# Substitutions in a nanobody against a YunC family protein

A lone arginine sits in a glycine-rich loop of the target, a YunC family protein from Methanogenium. The site under study comprises this loop, the glutamate-bearing helices on either side and a short stretch near the N-terminus. The binder is a nanobody.

Target sequence, possibly a single domain: MTDEKITIGGEEFVCSIIPAGPVNIVFAANDSGLVGCGAIDVTALAGFGYAAARIRPPDGHTSVATADDLMRGIIKEANPIAEEKGVRVGMTGEEALALLG

Starting nanobody: QVQLQESGGGLVQPGGSLRLSCAASGSTSNIEYFGWYRQDPGKGRELVALITTSGKTAYAGSVKGRFTISRDNAKNTVYLEMSSLKPEDTAVYYCNALVEESKDDYPRFWGQGTQVTVSS

Computed backbone of the complex, before any changes:
């Protein structure tokens, strides 16, 4: 697995890439919130008061494999805490991270 | 269908100011948010600022404190106030709108772009 720091909107996130059989589990997170691949249970994270959203892969990709895929992916679901911060379905991961930070 | 038209670009000296406008027309009632992106030749588009229907904003770190995004809902227009401009801000600036067509259909529309040149 790999962790890398990324900076979005002047705020740091840690992007983690964890091999899980045929796919990667990919998410970028800080204290304010998380954007992750489709395997992330964003509803469960709302129960902890944590803003979270999940993406589908960018066009032409079958899965979210990299930090770039995450940033270019399209938000498919956001929990109510993320929505309060302005995250909406249809945004890119980068746009959602910018709102979360 | 939404059409976006940017205006307000131009040549400005370092330290100067510009105001970009983006007028939306067509089926504008379902716009979820507006964004400004910029692009250097040969590179991908970089997020500059966004504003949601509820008024939440976000900015690229390189422009925080110098640029302000705002919107006029009555005119379906979004603005980017740029101050303390630097040569590094030179780019084509694109307006972008995310629209909800249905609960699973969120098309994105782009303007044609407006050139901002900050000459040193």
């Amino acid at each position: 697995m790999t962790d890398e720091k990324i900076t979005i909107g002047g705020e740091e996130f840690v992007c983690s890439i964890i091999p899980a059989g045929p796919v990667n589990i990919v998410f970028a997170a800080n204290d304010s919130g998380l954007v992750g691949c489709g395997a992330i249970d964003v509803t469960a994270l709302a129960g902890f008061g944590y803003a979270a959203a999940r993406i589908r892969p960018p066009d032409g990709h079958t899965s979210v494999a990299t930090a770039d895929d995450l940033m270019r992916g399209i938000i498919k679901e956001a929990n109510p805490i993320a929505e309060e911060k302005g995250v909406r379905v249809g945004m890119t991961g980068e746009e959602a991270l910018a709102l979360l930070g | 269908q939404v059409q976006l038209q940017e205006s307000g670009g131009g040549l400005v000296q370092p330290g100067g100011s510009l105001r970009l406008s983006c007028a939306a027309s067509g089926s504008t009632s379902n716009i979820e948010y507006f964004g400004w992106y910029r692009q250097d030749p040969g590179k991908g588009r970089e997020l500059v600022a966004l504003i949601t229907t509820s008024g939440k904003t976000a900015y690229a770190g390189s422009v925080k404190g110098r640029f302000t995004i705002s919107r006029d809902n009555a005119k379906n227009t979004v603005y980017l106030e740029m101050s303390s401009l630097k040569p590094e801000d030179t780019a084509v600036y694109y307006c972008n709108a995310l629209v909800e067509e249905s609960k699973d259909d969120y098309p994105r529309f782009w303007g044609q772009g407006t050139q901002v040149t900050v000459s040193s």

All structures and binding effects described here are computed, and none is measured in a laboratory. Residues are numbered sequentially along each chain, without an antibody numbering scheme. Every substitution is in the nanobody, and each mutant is compared with the working design, the best one so far.

## T52V

Q: What does T52V, in CDR2, do to predicted binding?

A: It is computed to be favorable. Threonine rests against the target's G86, while valine also reaches R88 and L99. Exchanging a hydroxyl for a methyl probably suits the nonpolar surface of the leucine and the arginine's stem. T52V enters the working design.

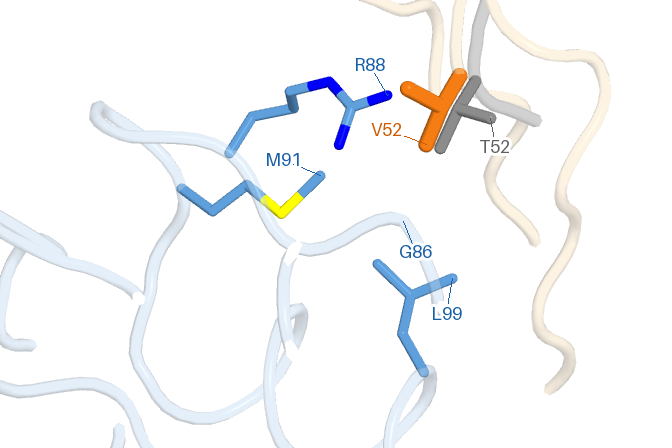
T52V beside target G86, R88, M91 and L99, with the old side chain gray, the new one orange and target residues blue. Throughout, dashed lines are the polar contacts of just the one model drawn; the text goes by what most predictions agree on, which may be fewer bonds.

## L50V/L98V

Q: How does the design fare with L50V in CDR2 and L98V in CDR3?

A: The prediction is about level, so the working design stays. Position 50 keeps the target's E95 but loses L99, and position 98 lets go of target G90. The nanobody's L47 gains contact with target E94. Smaller hydrophobic side chains seem tolerable at both positions.

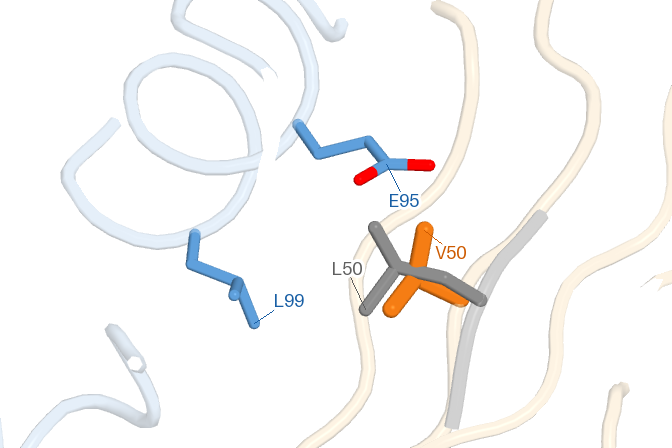
L50V with target E95 and L99.

## L50T/T57W

Q: What follows from L50T/T57W, both in CDR2?

A: The mutant comes out far behind in the prediction. T50 keeps the target's L99 but loses E95, and position 57 only grazes L99 before and after. A polar group at 50 or the bulk of tryptophan could be responsible, but the modest contact changes leave the size of the drop unexplained.

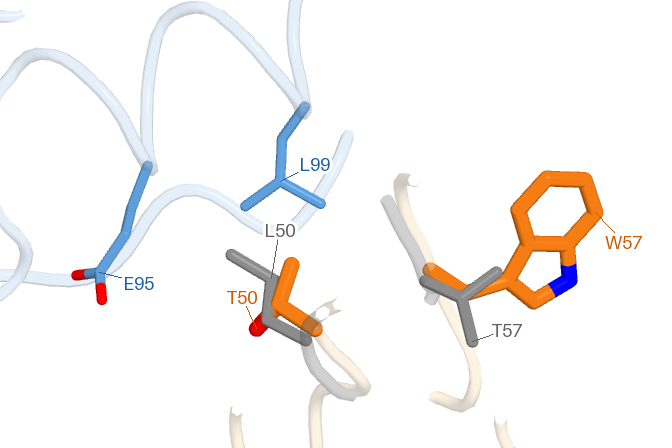
L50T/T57W with target E95 and L99.

## V52D/R108N

Q: What happens with V52D in CDR2 and R108N in CDR3?

A: This is expected to be a much weaker binder, and the complex cannot be modelled reliably. The pair replaces the valine lying against target G86, R88 and L99 with a charged group, and removes the arginine that forms a salt bridge with target E95. Either could be costly.

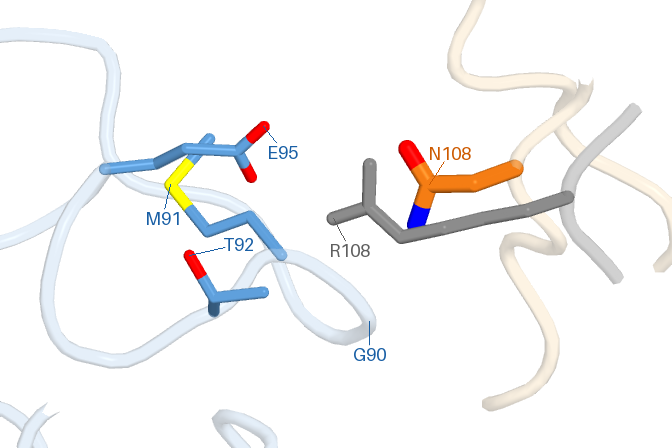
R108N with target G90, M91, T92 and E95.

## V52S/K56N

Q: How does the CDR2 pair V52S/K56N compare?

A: Predicted binding is weaker. N56 touches the target's K85 and G86 just as lysine does, whereas S52 holds none of valine's three partners. That points to lost nonpolar contact at 52, although the substitutions are not separated.

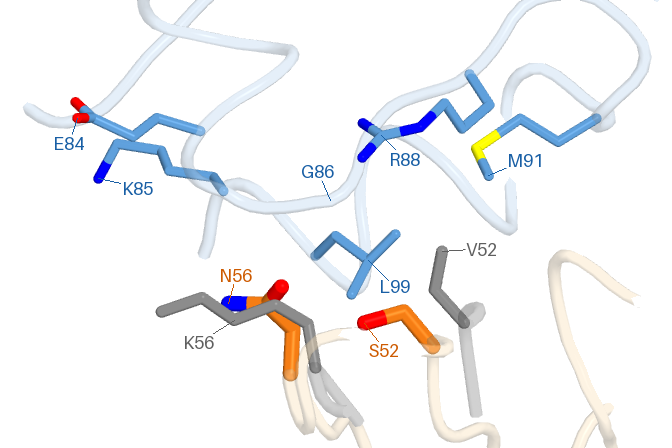
V52S/K56N with target E84, K85, G86, R88, M91 and L99.

## L98W

Q: What is the effect of L98W alone, in CDR3?

A: It is computed to be strongly unfavorable. Tryptophan trades leucine's contact with target G90 for M91 and E95. The nanobody's Y33 loses its hydrogen bond and packing with E95 and shifts to target G86 and R88, while V52 leaves G86. The large ring appears to displace its neighbors.

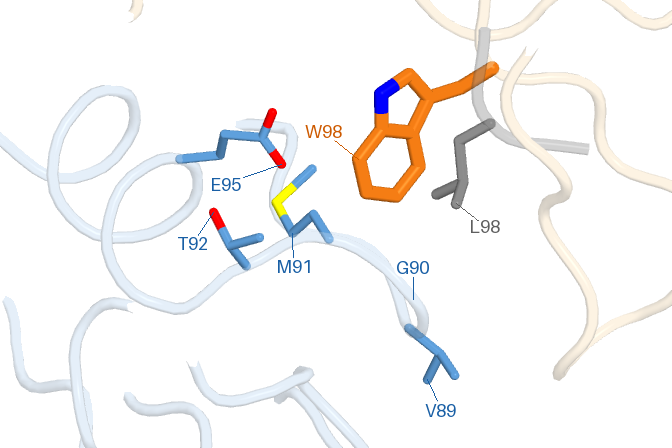
L98W with target V89, G90, M91, T92 and E95.

## E32T/Y59M

Q: Where do E32T in CDR1 and Y59M in CDR2 leave the design?

A: The prediction hardly changes, and neither is kept. E32, salt-bridged to the target's R88 in the starting design, only skims it in the working design, and threonine has no lasting partner. Position 59 brushes target G9 either way, so little is lost or gained.

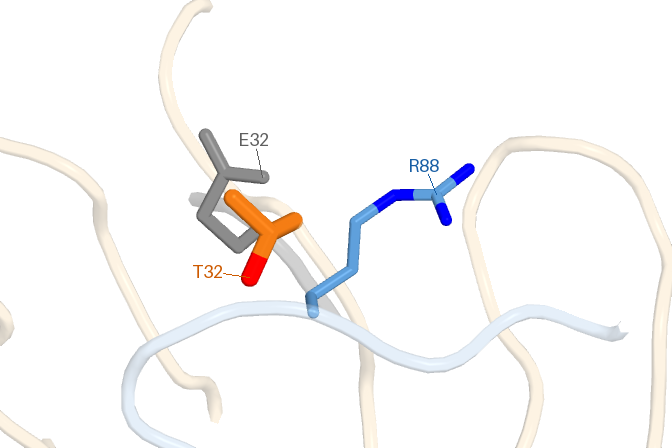
E32T with target R88.

## R108T

Q: What does R108T, in CDR3, do by itself?

A: The mutant is expected to be a weaker binder. Short, neutral threonine cannot replace arginine's salt bridge to the target's E95, and the nanobody's L47 also loses contact with that glutamate. This single substitution suggests that the charge pair helps hold the nanobody against the helix.

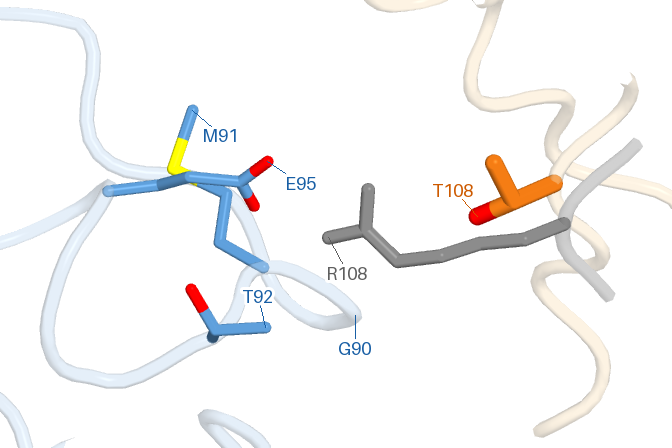
R108T with target G90, M91, T92 and E95.

## L50K

Q: How is L50K, in CDR2, predicted to behave?

A: Predicted binding is much weaker, with no dependable placement on the target. Leucine lies against the target's E95 and L99. A lysine might pair with the glutamate in principle, but here it probably brings a charge into a tightly covered spot that suits hydrocarbon.

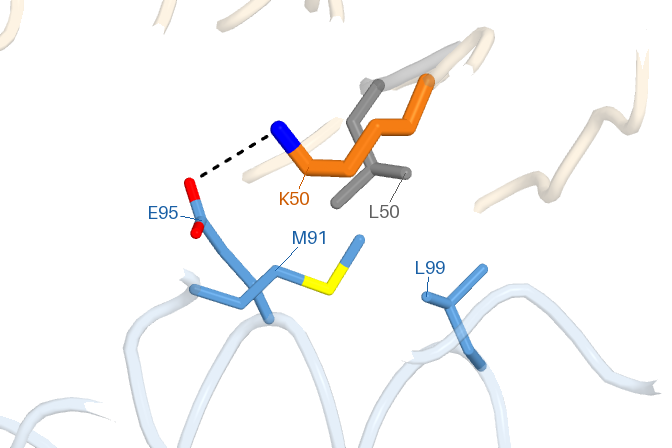
L50K with target M91, E95 and L99.

## A58D/Y59L

Q: What comes of A58D/Y59L, in CDR2?

A: The pair comes out well behind in the prediction. Alanine meets the target's A98 and L99, but aspartate keeps only A98, while position 59 remains at the fringe of G9. The nanobody's K56 moves from target G86 to L99, and V52 loses R88. A carboxylate facing a nonpolar patch is the likelier cause, though it is not tested alone.

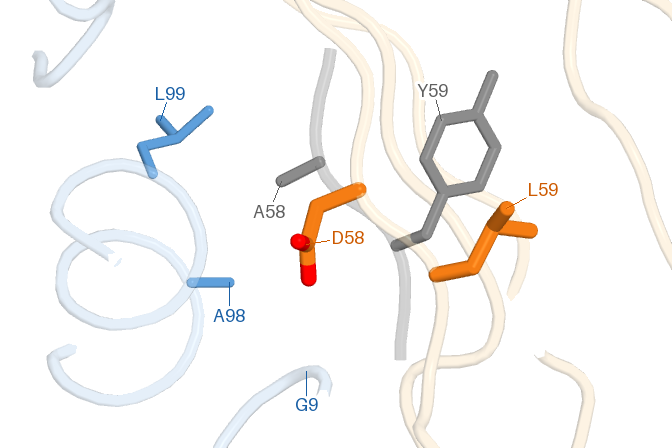
A58D/Y59L with target G9, A98 and L99.

## Y33F/T53D

Q: How do Y33F in CDR1 and T53D in CDR2 perform together?

A: Predicted binding is stronger. F33 gives up tyrosine's hydrogen bond to the target's E95 but keeps the ring against M91 and E95. Aspartate, replacing a threonine with no regular partner, forms a salt bridge with target R88. That charge pair is a plausible source of the gain, but the credit cannot be divided. Both join the working design.

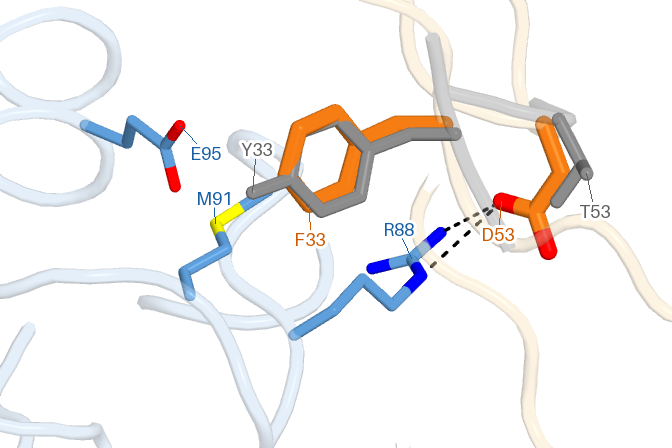
Y33F/T53D with target R88, M91 and E95.

## K56Y/R108K

Q: What results from K56Y in CDR2 with R108K in CDR3?

A: The combination is computed to be highly unfavorable. Y56 keeps the target's K85, leaves G86, and meets E84, hydrogen-bonding to its backbone. K108 retains the salt bridge to target E95. These contacts do not explain so large a loss.

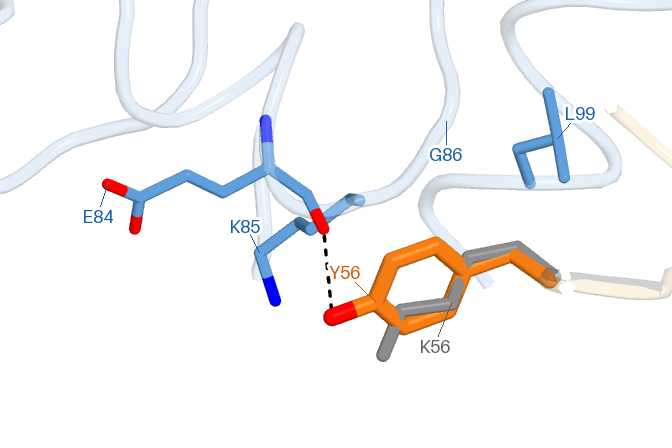
K56Y with target E84, K85, G86 and L99.

## F34Y/S54N

Q: What do F34Y in CDR1 and S54N in CDR2 change?

A: The mutant comes out ahead in the prediction. Serine only grazes the target's R88, whereas the longer asparagine hydrogen-bonds to the backbone of E84. The nanobody's E32 also settles against R88. Neither ring at 34 engages the target consistently, though an indirect effect is possible. Both substitutions are carried forward.

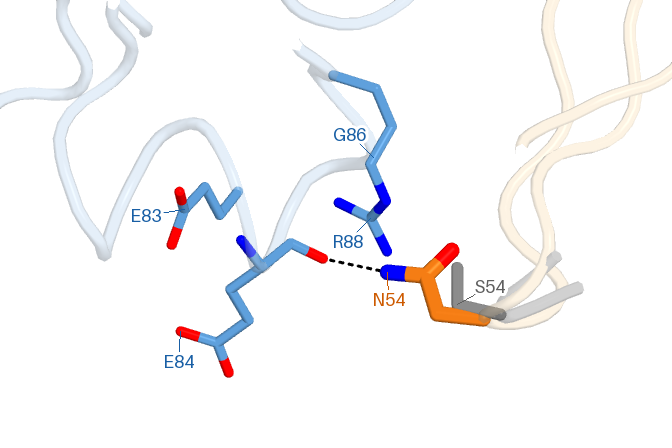
S54N with target E83, E84, G86 and R88.

## F33Y/V52M

Q: What is the outcome of F33Y in CDR1 with V52M in CDR2?

A: This is expected to be a far weaker binder. Y33 restores the hydrogen bond to the target's E95, and M52 keeps G86 and L99 but swaps R88 for M91. The nanobody also loses E32's packing with R88, N54's bond to E84 and K56's contact with K85. Since earlier working designs accommodate Y33, the longer methionine may be pushing CDR2 out of place.

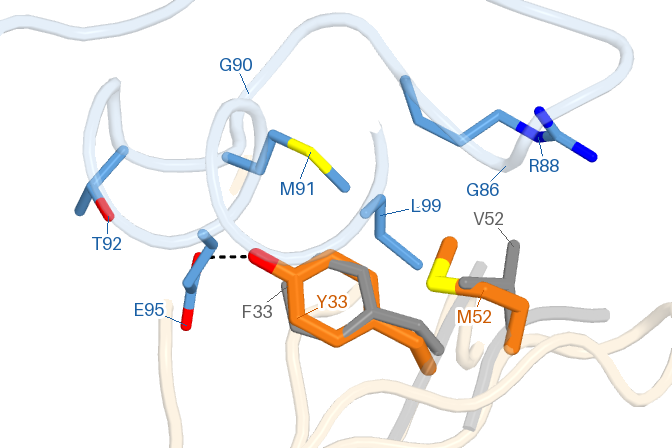
F33Y/V52M with target G86, R88, G90, M91, T92, E95 and L99.

## E32S/Y106D

Q: How does the design respond to E32S in CDR1 and Y106D in CDR3?

A: Predicted binding is much the same, and the working design stands. S32 touches the target's R88 without the salt bridge that E32 now makes, and D106 drops tyrosine's contacts with target V89 and G90. Those interactions seem dispensable, perhaps because D53 also pairs with R88.

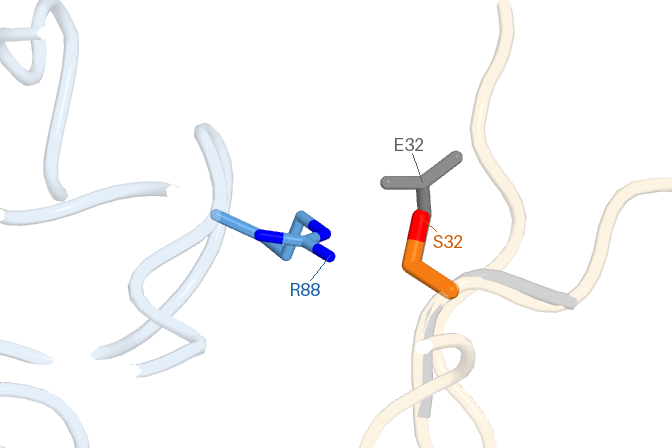
E32S with target R88.

## A58I/R108A

Q: What about A58I in CDR2 with R108A in CDR3?

A: The pair falls far behind in the prediction and yields no trustworthy complex. Alanine at 108 cannot form the salt bridge with target E95, and isoleucine may be too bulky where A58 meets the target's A98 and L99. Their separate shares are unknown.

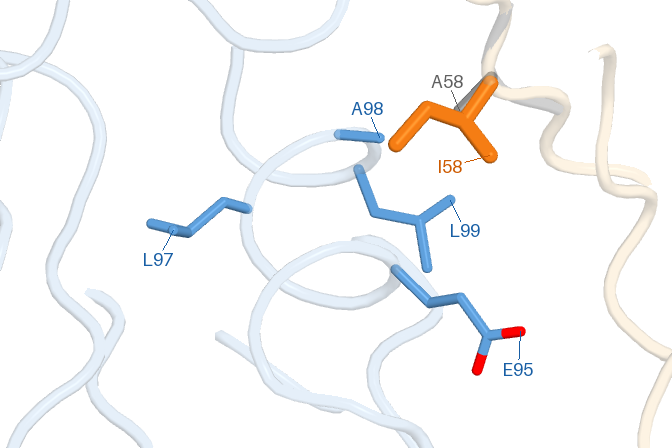
A58I with target E95, L97, A98 and L99, the mutant laid onto the earlier design's pose.

## E32W/Y106Q

Q: How do E32W in CDR1 and Y106Q in CDR3 compare?

A: The computed result is roughly a tie, so neither is adopted. W32 gives up the salt bridge but spreads over the target's R88, V89, G90 and M91, while Q106 keeps tyrosine's partners, V89 and G90. The nanobody's L98 shifts from G90 to M91, and V52 loses R88. The broader coverage brings no net predicted gain.

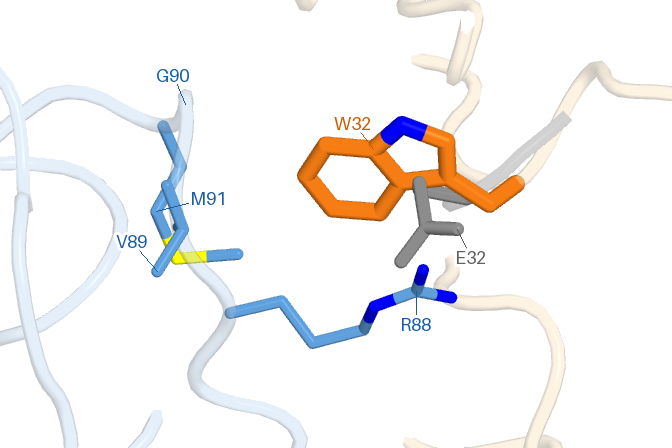
E32W with target R88, V89, G90 and M91.

## E32L

Q: What does E32L, in CDR1, do alone?

A: It is computed to be about neutral and is not kept. Leucine lies against the target's R88 with no charge to pair. Together with the threonine, serine and tryptophan mutants, this suggests that the salt bridge from position 32 adds little.

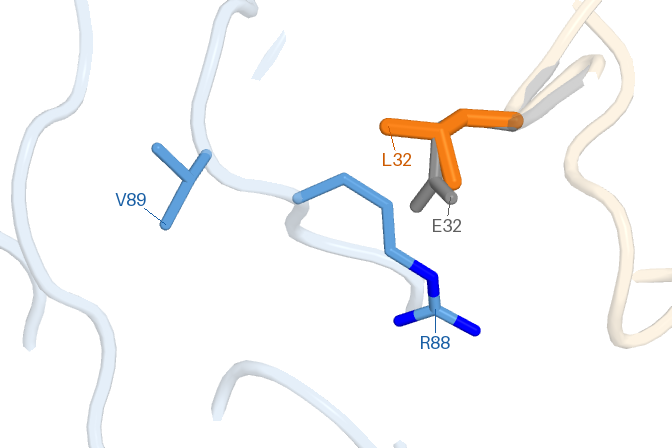
E32L with target R88 and V89.

## L50R/Y59Q

Q: How does L50R/Y59Q, in CDR2, turn out?

A: Predicted binding is far weaker. R50 abandons the target's E95 and L99 for G86, hydrogen-bonding to its backbone, and Q59 loses a faint touch with G9. The nanobody's E32 parts from target R88, and F33 from E95. As with lysine, a long charged side chain seems to fit poorly at 50.

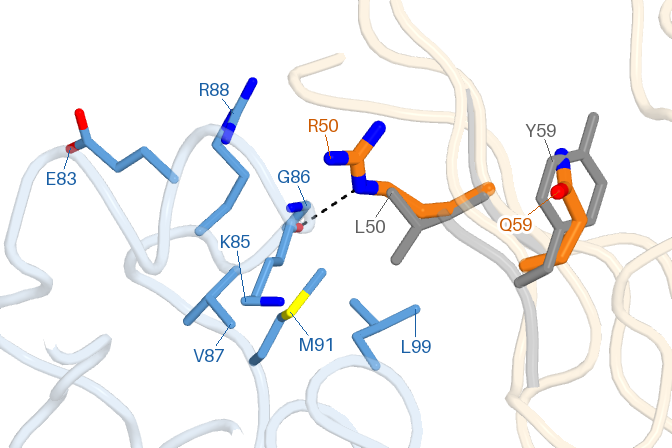
L50R/Y59Q with target E83, K85, G86, V87, R88, M91 and L99, the old binder laid onto the new pose.

## The final design

The best design overall carries Y33F/F34Y/T52V/T53D/S54N. It comes out far ahead of the start in the prediction, and its interface is modelled with confidence.

Final nanobody: QVQLQESGGGLVQPGGSLRLSCAASGSTSNIEFYGWYRQDPGKGRELVALIVDNGKTAYAGSVKGRFTISRDNAKNTVYLEMSSLKPEDTAVYYCNALVEESKDDYPRFWGQGTQVTVSS

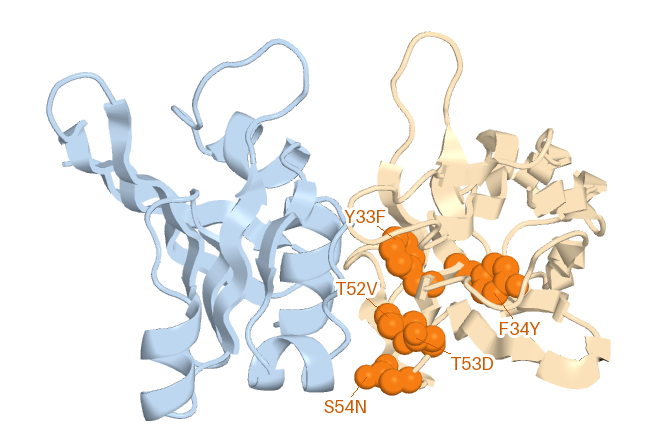
The whole final complex, with the target pale blue, the nanobody pale orange and side chains that differ from the start as orange spheres.

## What this target wants from a binder

At the target's helix, the predictions favor R108 paired with E95, alongside the framework's Y37, which hydrogen-bonds to that glutamate, and L47, which rests against it. They favor a ring at 33 over M91 and E95, and compact nonpolar side chains around target L99: leucine or possibly valine at 50, valine at 52 and alanine at 58.

Toward the target's loop and the helix before it, they favor D53 opposite R88 and N54 at the E84 backbone, each gained as part of a pair. K56 stays against K85 and G86, and a modest hydrophobic residue suits position 98, near G90. Positions 32 and 106 appear permissive.

The predictions argue against a positive charge at 50, tryptophan at 98 and removing R108. With less certainty, because the evidence comes from double mutants, they also disfavor polar or longer side chains at 52 and charge or bulk at 58.